# Side-chain substitutions in a minibinder against a Bacteroidota carrier domain

A phenylalanine on one of the target's helices is the landmark of this site, with four side chains of the starting binder gathered around it. The target is a carrier domain-containing protein from a Bacteroidota bacterium, possibly just one domain of it, and the binder is an 83-residue helical minibinder. Every structure and every effect on binding described here is predicted by computer, not measured.

Target sequence: MDKREIREFVVGLLKEKLLLFDISGDELNDKFDLVKSGLLDSMAFIDLIAETEEKYEIEIDFEKLADSPGFSTMGGLISFIINA

Starting binder: SDETKEAVFIEFARVRYEMYKEGKLVNPADREEQREAERDVMVNGGGNLEKMLDLLREWRANAKSDTMREFFSRVIAAVAALQ

Structure prediction before any mutation:
């Protein structure tokens, strides 16, 4: 899996929310927290996880993810997906 | 506190993930009730664990389906364990 490809996929899933919140691509850096920013509630976060599992045919261990540093940041989430 | 809100968020997410894997909670009515309840608990609970639990118990008492009652029961148990 390519980090750039995974980032593009995640950004694509967030497209409508990013427009609604007026968040530019420059603001959506690796340190941007998808949950603490208010962009995603837990339902939207789990929907993102489920779409990722389907796209890459993987099973994400939620316990490992929730224990990961920065799990809800762009960088942390993408890194977790790469190493899944 | 912000730490309390994050901890409660994780428990909502964990229970939702588990129940989704069981094939539950996917219908539109259950999804809407989940969204409404989480917003209420996070906004009106204000990061106070006891107040967030009180709100969750009220949502459970008024759950619109047996599946939603189960969801709230699991979330309450998980959040109560944070104390």
């Amino acid at each position: 899996m390519d980090k750039r490809e995974i980032r593009e996929f995640v950004v694509g899933l967030l497209k409508e929310k990013l427009l609604l919140f007026d968040i530019s691509g420059d603001e959506l850096n690796d340190k941007f927290d998808l949950v603490k920013s208010g962009l995603l509630d837990s339902m939207a976060f789990i929907d993102l996880i489920a779409e990722t599992e389907e796209k890459y045919e993987i099973e994400i261990d939620f316990e490992k993810l929730a224990d990961s540093p920065g799990f809800s940041t762009m960088g942390g989430l993408i890194s977790f997906i790469i190493n899944a | 506190s912000d730490e309390t809100k994050e901890a409660v968020f994780i428990e909502f997410a964990r229970v939702r993930y588990e129940m989704y894997k069981e094939g539950k909670l996917v219908n539109p009515a259950d999804r809407e009730e989940q969204r409404e309840a989480e917003r209420d608990v996070m906004v009106n609970g204000g990061g106070n664990l006891e107040k967030m639990l009180d709100l969750l118990r009220e949502w459970r008492a008024n759950a619109k389906s047996d599946t939603m009652r189960e969801f709230f029961s699991r979330v309450i148990a998980a959040v109560a364990a944070l104390q």

That phenylalanine is target F62, and its partners are I10, A13, R14 and Y17 on binder helix 1. Binder helix 2 meets target S42, M43 and D47. Each round makes one substitution in the running best, which at first is the starting design.

## Round 1: Y20R

Binder Y20, on helix 1, has no consistent contact with the target. Arginine here is predicted to be severely damaging. The variant cannot be placed reliably on the target, so there are no contacts to explain the loss, and tyrosine stays.

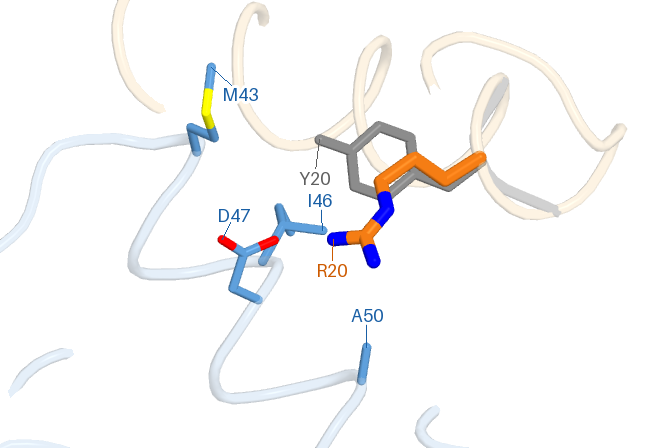
Y20R laid onto the earlier design's pose, with the old side chain gray, the new one orange, and target M43, I46, D47 and A50 blue. Dashes in these pictures mark polar contacts in a single prediction; the text follows the consensus of the predictions, so the two can differ.

## Round 2: R14W

On helix 1, R14 rests against target F62 and forms a salt bridge with target E63. The tryptophan variant scores below the running best and is dropped. W14 touches both residues but cannot pair with the charge of E63, which suggests that the ring does not repay the lost salt bridge.

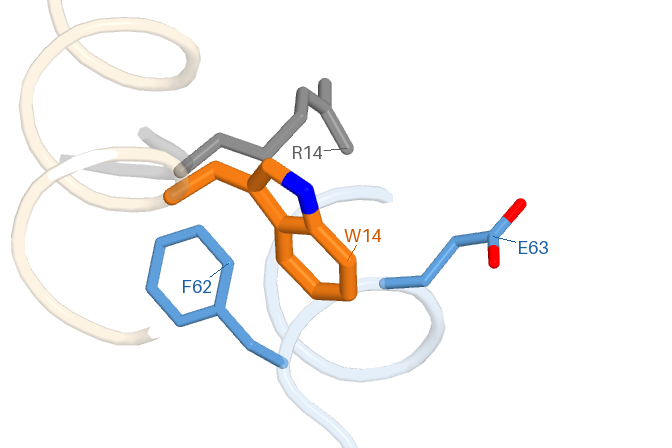
R14W beside target F62 and E63.

## Round 3: E58D

This substitution shortens E58, a helix 3 residue with no lasting target contact. It is predicted to be tolerated, with no real change, and the running best stands. D58 is also away from the interface and keeps the negative charge, which probably explains the indifference.

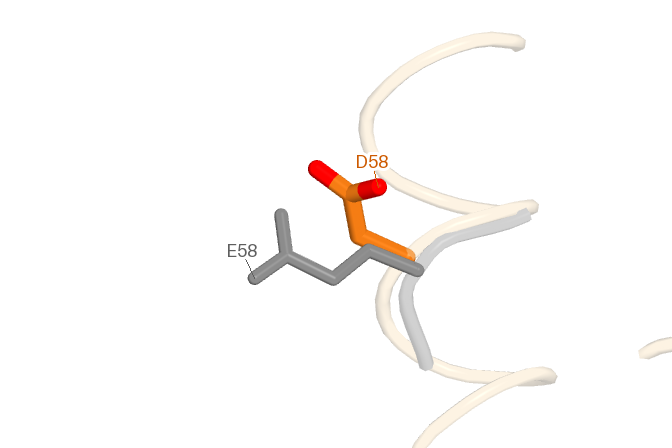
E58D, with no target residue near enough to draw.

## Round 4: Y17E

Y17 on helix 1 lies against target I46 and F62, and hydrogen-bonds to target E53 and the backbone of I60. Glutamate brings a large predicted loss and is not kept. No trustworthy binding arrangement emerges. A plausible reading is that glutamate gives up nonpolar surface and a hydrogen-bond donor while bringing a negative charge toward E53.

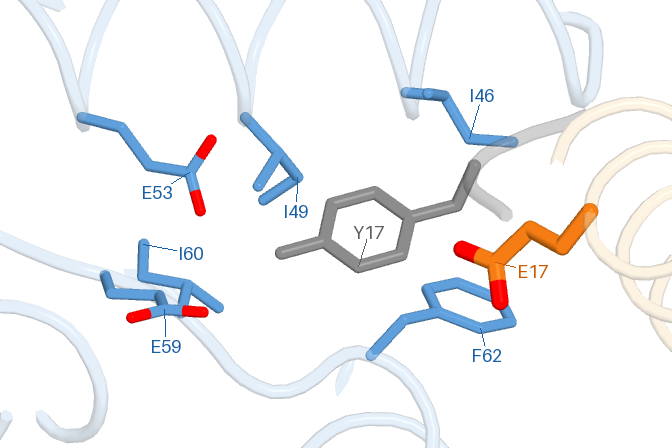
Y17E among target residues including I46, E53, I60 and F62.

## Round 5: Q34I

Q34 sits on helix 2 and leans on target M43. With isoleucine there, the design scores far below the running best, so glutamine remains. I34 still touches M43, and binder R35 even gains a salt bridge to target D41, so the contacts do not account for the result. A nonpolar neighbor is evidently not reason enough to make a position nonpolar.

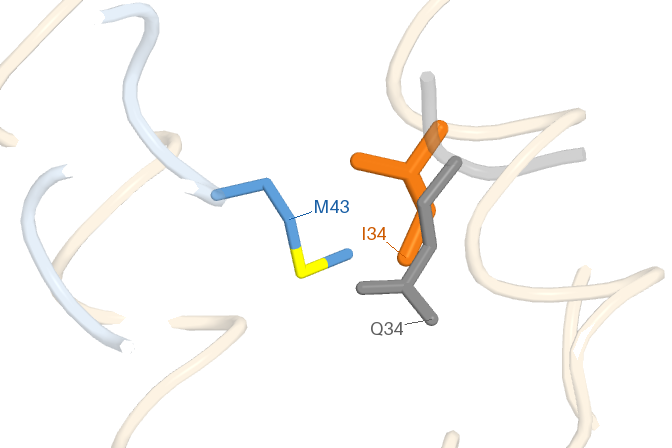
Q34I next to target M43.

## Round 6: F12Y

F12, on helix 1, only grazes target S42. Adding a hydroxyl to its ring is predicted to be damaging, and the substitution is discarded. Y12 makes the same marginal contact, leaving the cause of the loss unclear.

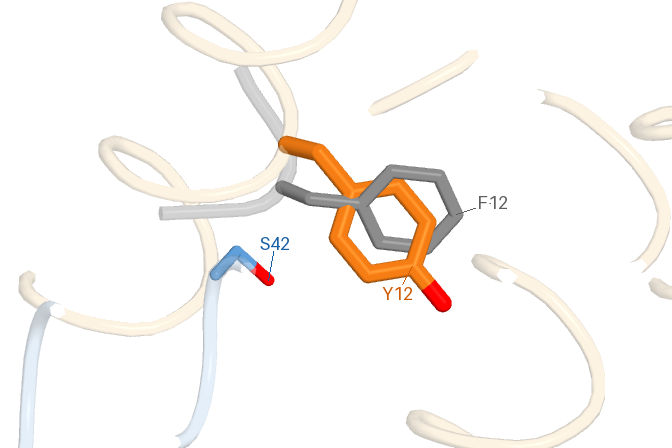
F12Y near target S42.

## Round 7: A13G

The methyl group of A13 on helix 1 nestles against target I46 and F62. Removing it gives a large predicted loss, and alanine is retained. G13 only brushes target S42, I46 and F62, although binder F9 picks up target F71. Glycine probably leaves a gap in a close nonpolar fit, and its flexibility may also weaken the helix.

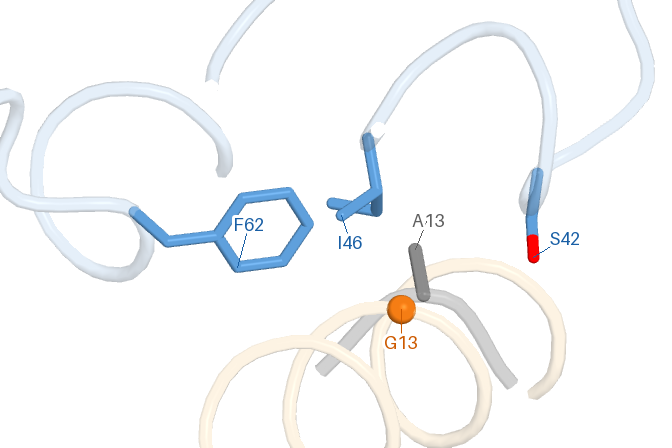
A13G facing target S42, I46 and F62.

## Round 8: R31I

From helix 2, R31 lies along target M43 and forms a salt bridge with target D47. Isoleucine is predicted to be strongly damaging and is set aside. I31 keeps the M43 contact but loses the charge pair. New contacts appear elsewhere, joining binder E6, I10 and R35 to target F71, A66 and D41 respectively, yet they do not rescue it. Arginine likely suits this spot because it offers both a nonpolar stem and a positive tip.

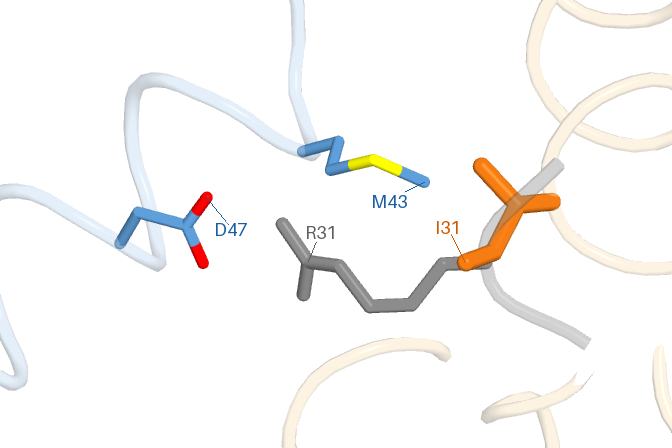
R31I with target M43 and D47.

## Round 9: E6Y

E6, early in helix 1, makes only glancing contact with target K36 and F71. Tyrosine scores about level with the running best and is not adopted. Y6 settles against target V35, K36 and F71 and hydrogen-bonds to target S72, while binder R14 adds close contact with target E63. A larger interface does not automatically mean a predicted gain.

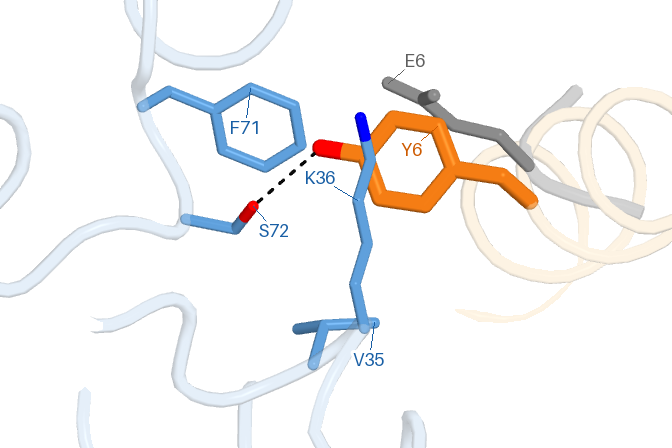
E6Y alongside target V35, K36, F71 and S72.

## Round 10: E38T

E38 on helix 2 sits against target S42, hydrogen-bonding to both its side chain and its backbone. Threonine produces a large predicted loss, so glutamate stays. The variant has no dependable placement on the target. Threonine is probably too short to reach, and its single hydroxyl is a poor substitute for a carboxylate that accepts both bonds.

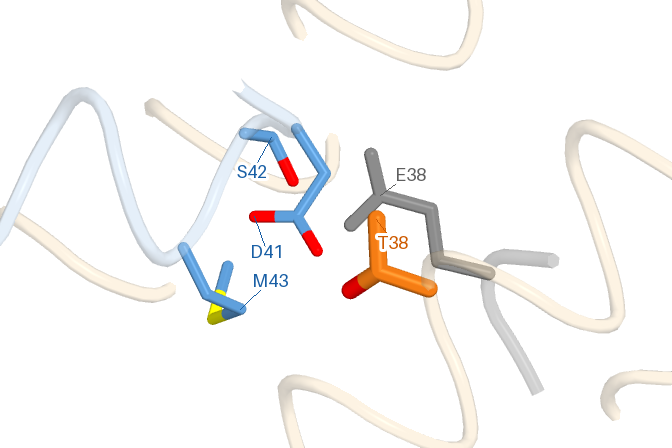
E38T near target D41, S42 and M43.

## Round 11: Y20D

Helix 1 residue Y20, which has no regular partner on the target, now becomes aspartate. The substitution is predicted to be tolerated, leaving the running best unchanged. D20 lies near the like charge of target D47, while binder R35 gains a salt bridge to target D41, and the two effects may offset each other. Simple charge matching would have favored arginine over aspartate here, the reverse of what the predictions show.

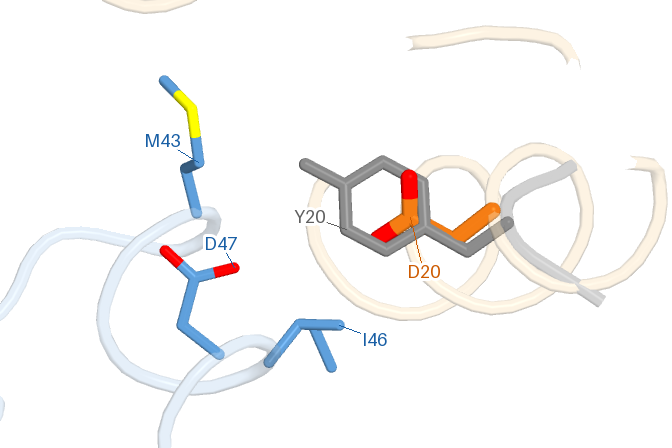
Y20D with target M43, I46 and D47.

## Round 12: R16Y

R16, on helix 1, hydrogen-bonds to target S42 and rests against S42 and M43. Tyrosine is predicted to be strongly advantageous, and this variant becomes the running best.

Y16 gives up S42, lies against target M43 and I46, and hydrogen-bonds to target D47. Its ring likely suits the nonpolar patch, with the hydroxyl satisfying the acid at its edge. Binder E6, I10 and R35 also gain contacts with target F71, A66 and D41. Those same additions accompany the damaging R31I, so the tyrosine's own interactions are the likelier source of the gain.

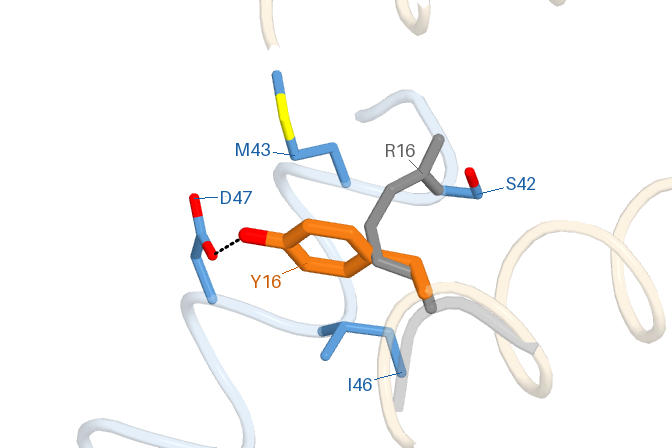
R16Y amid target S42, M43, I46 and D47.

## Round 13: Y17R

With Y16 in place, neighboring Y17 still touches target I46 and F62 and hydrogen-bonds to E53 and the I60 backbone. Arginine scores above the running best and is carried forward, giving R16Y+Y17R.

R17 preserves the nonpolar contacts and the backbone bond, and turns the link to E53 into a salt bridge. Binder K21 loses its own bridge to E53, while Y16 now also presses against target D47. Arginine seems to do tyrosine's jobs while adding a complementary charge, which also fits the predicted loss with glutamate.

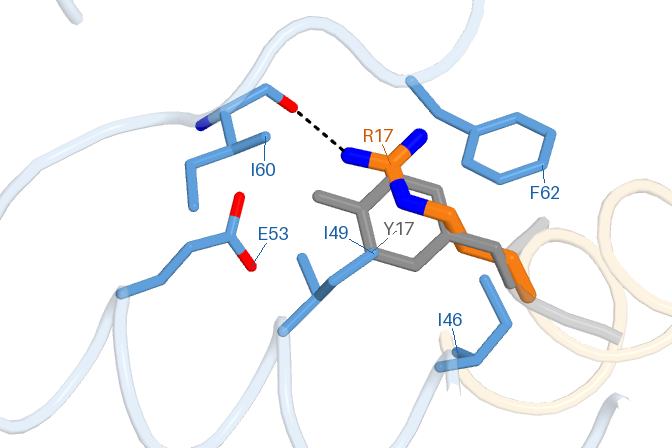
Y17R with target I46, I49, E53, I60 and F62.

## Round 14: E22A

E22, late in helix 1, makes no persistent target contact. Trimming it to alanine is predicted to be neutral, and the running best keeps glutamate. A22 does not engage the target either, so presumably the interface has little to lose or gain.

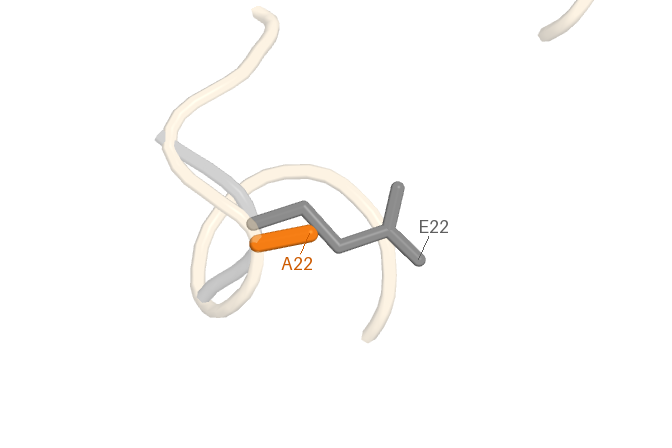
E22A, with no target residue within drawing range.

## Round 15: I10L

In the running best, I10 on helix 1 fits against target F62, A66 and F71. Leucine is predicted to be tolerated but no better, so isoleucine stays. L10 touches the same residues, and a branched hydrocarbon of equal size probably fills the space about as well.

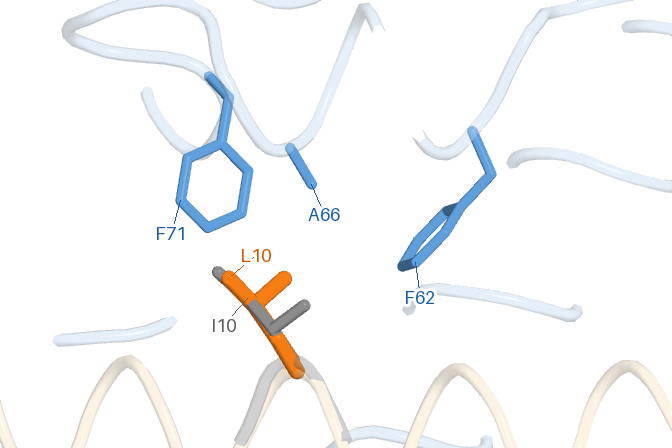
I10L against target F62, A66 and F71.

## Round 16: I10M

The same I10, bordered by target F62, A66 and F71, next becomes methionine. This variant scores far below the running best and is dropped. M10 keeps all of those partners, so the contacts alone offer no explanation. One possibility is that the longer, unbranched chain is costlier to hold still and fits less snugly than isoleucine or leucine.

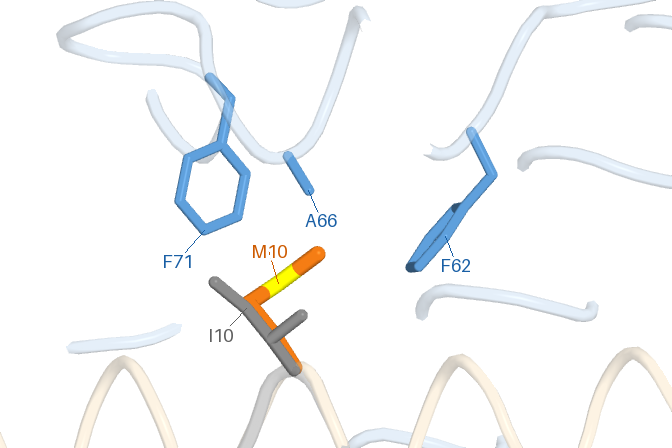
I10M against target F62, A66 and F71.

## Round 17: A13L

Leucine replaces A13, the small helix 1 residue tucked against target I46 and F62. The result is a large predicted loss, and alanine remains. L13 additionally reaches target S42, F45 and F71, but binder E6 loses F71, F9 loses F45 and I10 loses F62. The extra bulk appears to wedge the helix away from the target. Together with A13G, this points to a space sized for a methyl group.

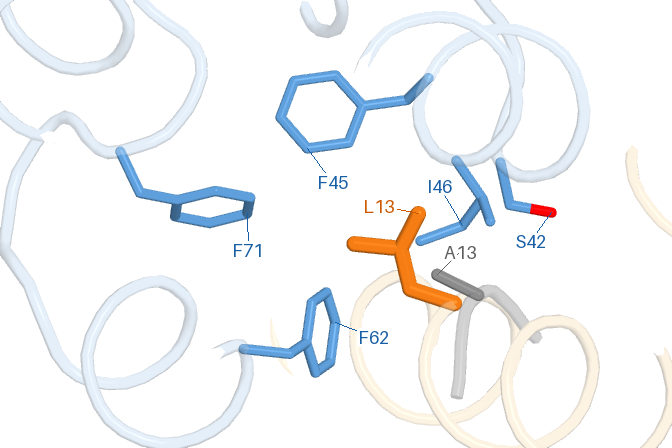
A13L surrounded by target S42, F45, I46, F62 and F71.

## The final design: R16Y+Y17R

The best design overall carries R16Y+Y17R. It scores far above the starting binder, and its interface is predicted with confidence.

Final binder: SDETKEAVFIEFARVYREMYKEGKLVNPADREEQREAERDVMVNGGGNLEKMLDLLREWRANAKSDTMREFFSRVIAAVAALQ

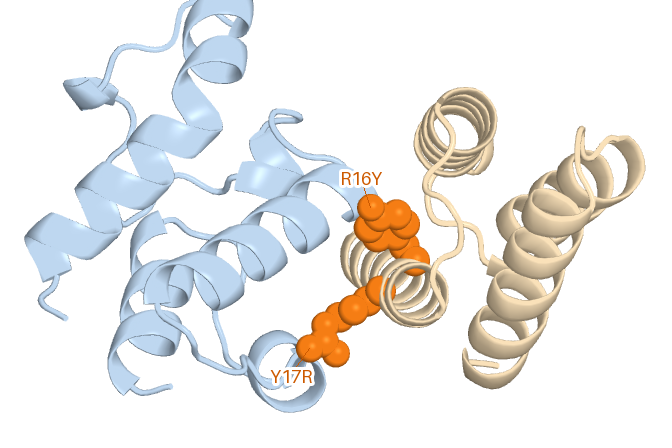
The final complex, with the target pale blue, the binder pale orange and the R16Y+Y17R side chains as orange spheres.

## What this target wants from a binder

The predictions favor a helix that fits closely over target I46, F62 and F71. That means alanine at binder position 13 and a branched nonpolar residue, isoleucine or leucine, at 10. Binder F9 covers the adjoining surface around target V35 and F45, though no substitution tests it.

Around this center, they favor side chains that combine a nonpolar body with a polar tip aimed at one of the target's acids. Tyrosine at 16 and arginine at 31 meet target D47, arginine at 17 meets E53, and arginine at 14 meets E63. On helix 2, glutamate at 38 is favored for its hydrogen bonds to target S42, and glutamine at 34 is preferred to isoleucine beside target M43.

The predictions argue against glycine or leucine at binder position 13, methionine at 10, an acid at 17, threonine at 38, and trading the salt bridges at 14 or 31 for nonpolar contact. They also disfavor arginine at 20 and tyrosine at 12, for reasons that remain unclear. Positions 6, 22 and 58 accept the substitutions tried, with no predicted gain.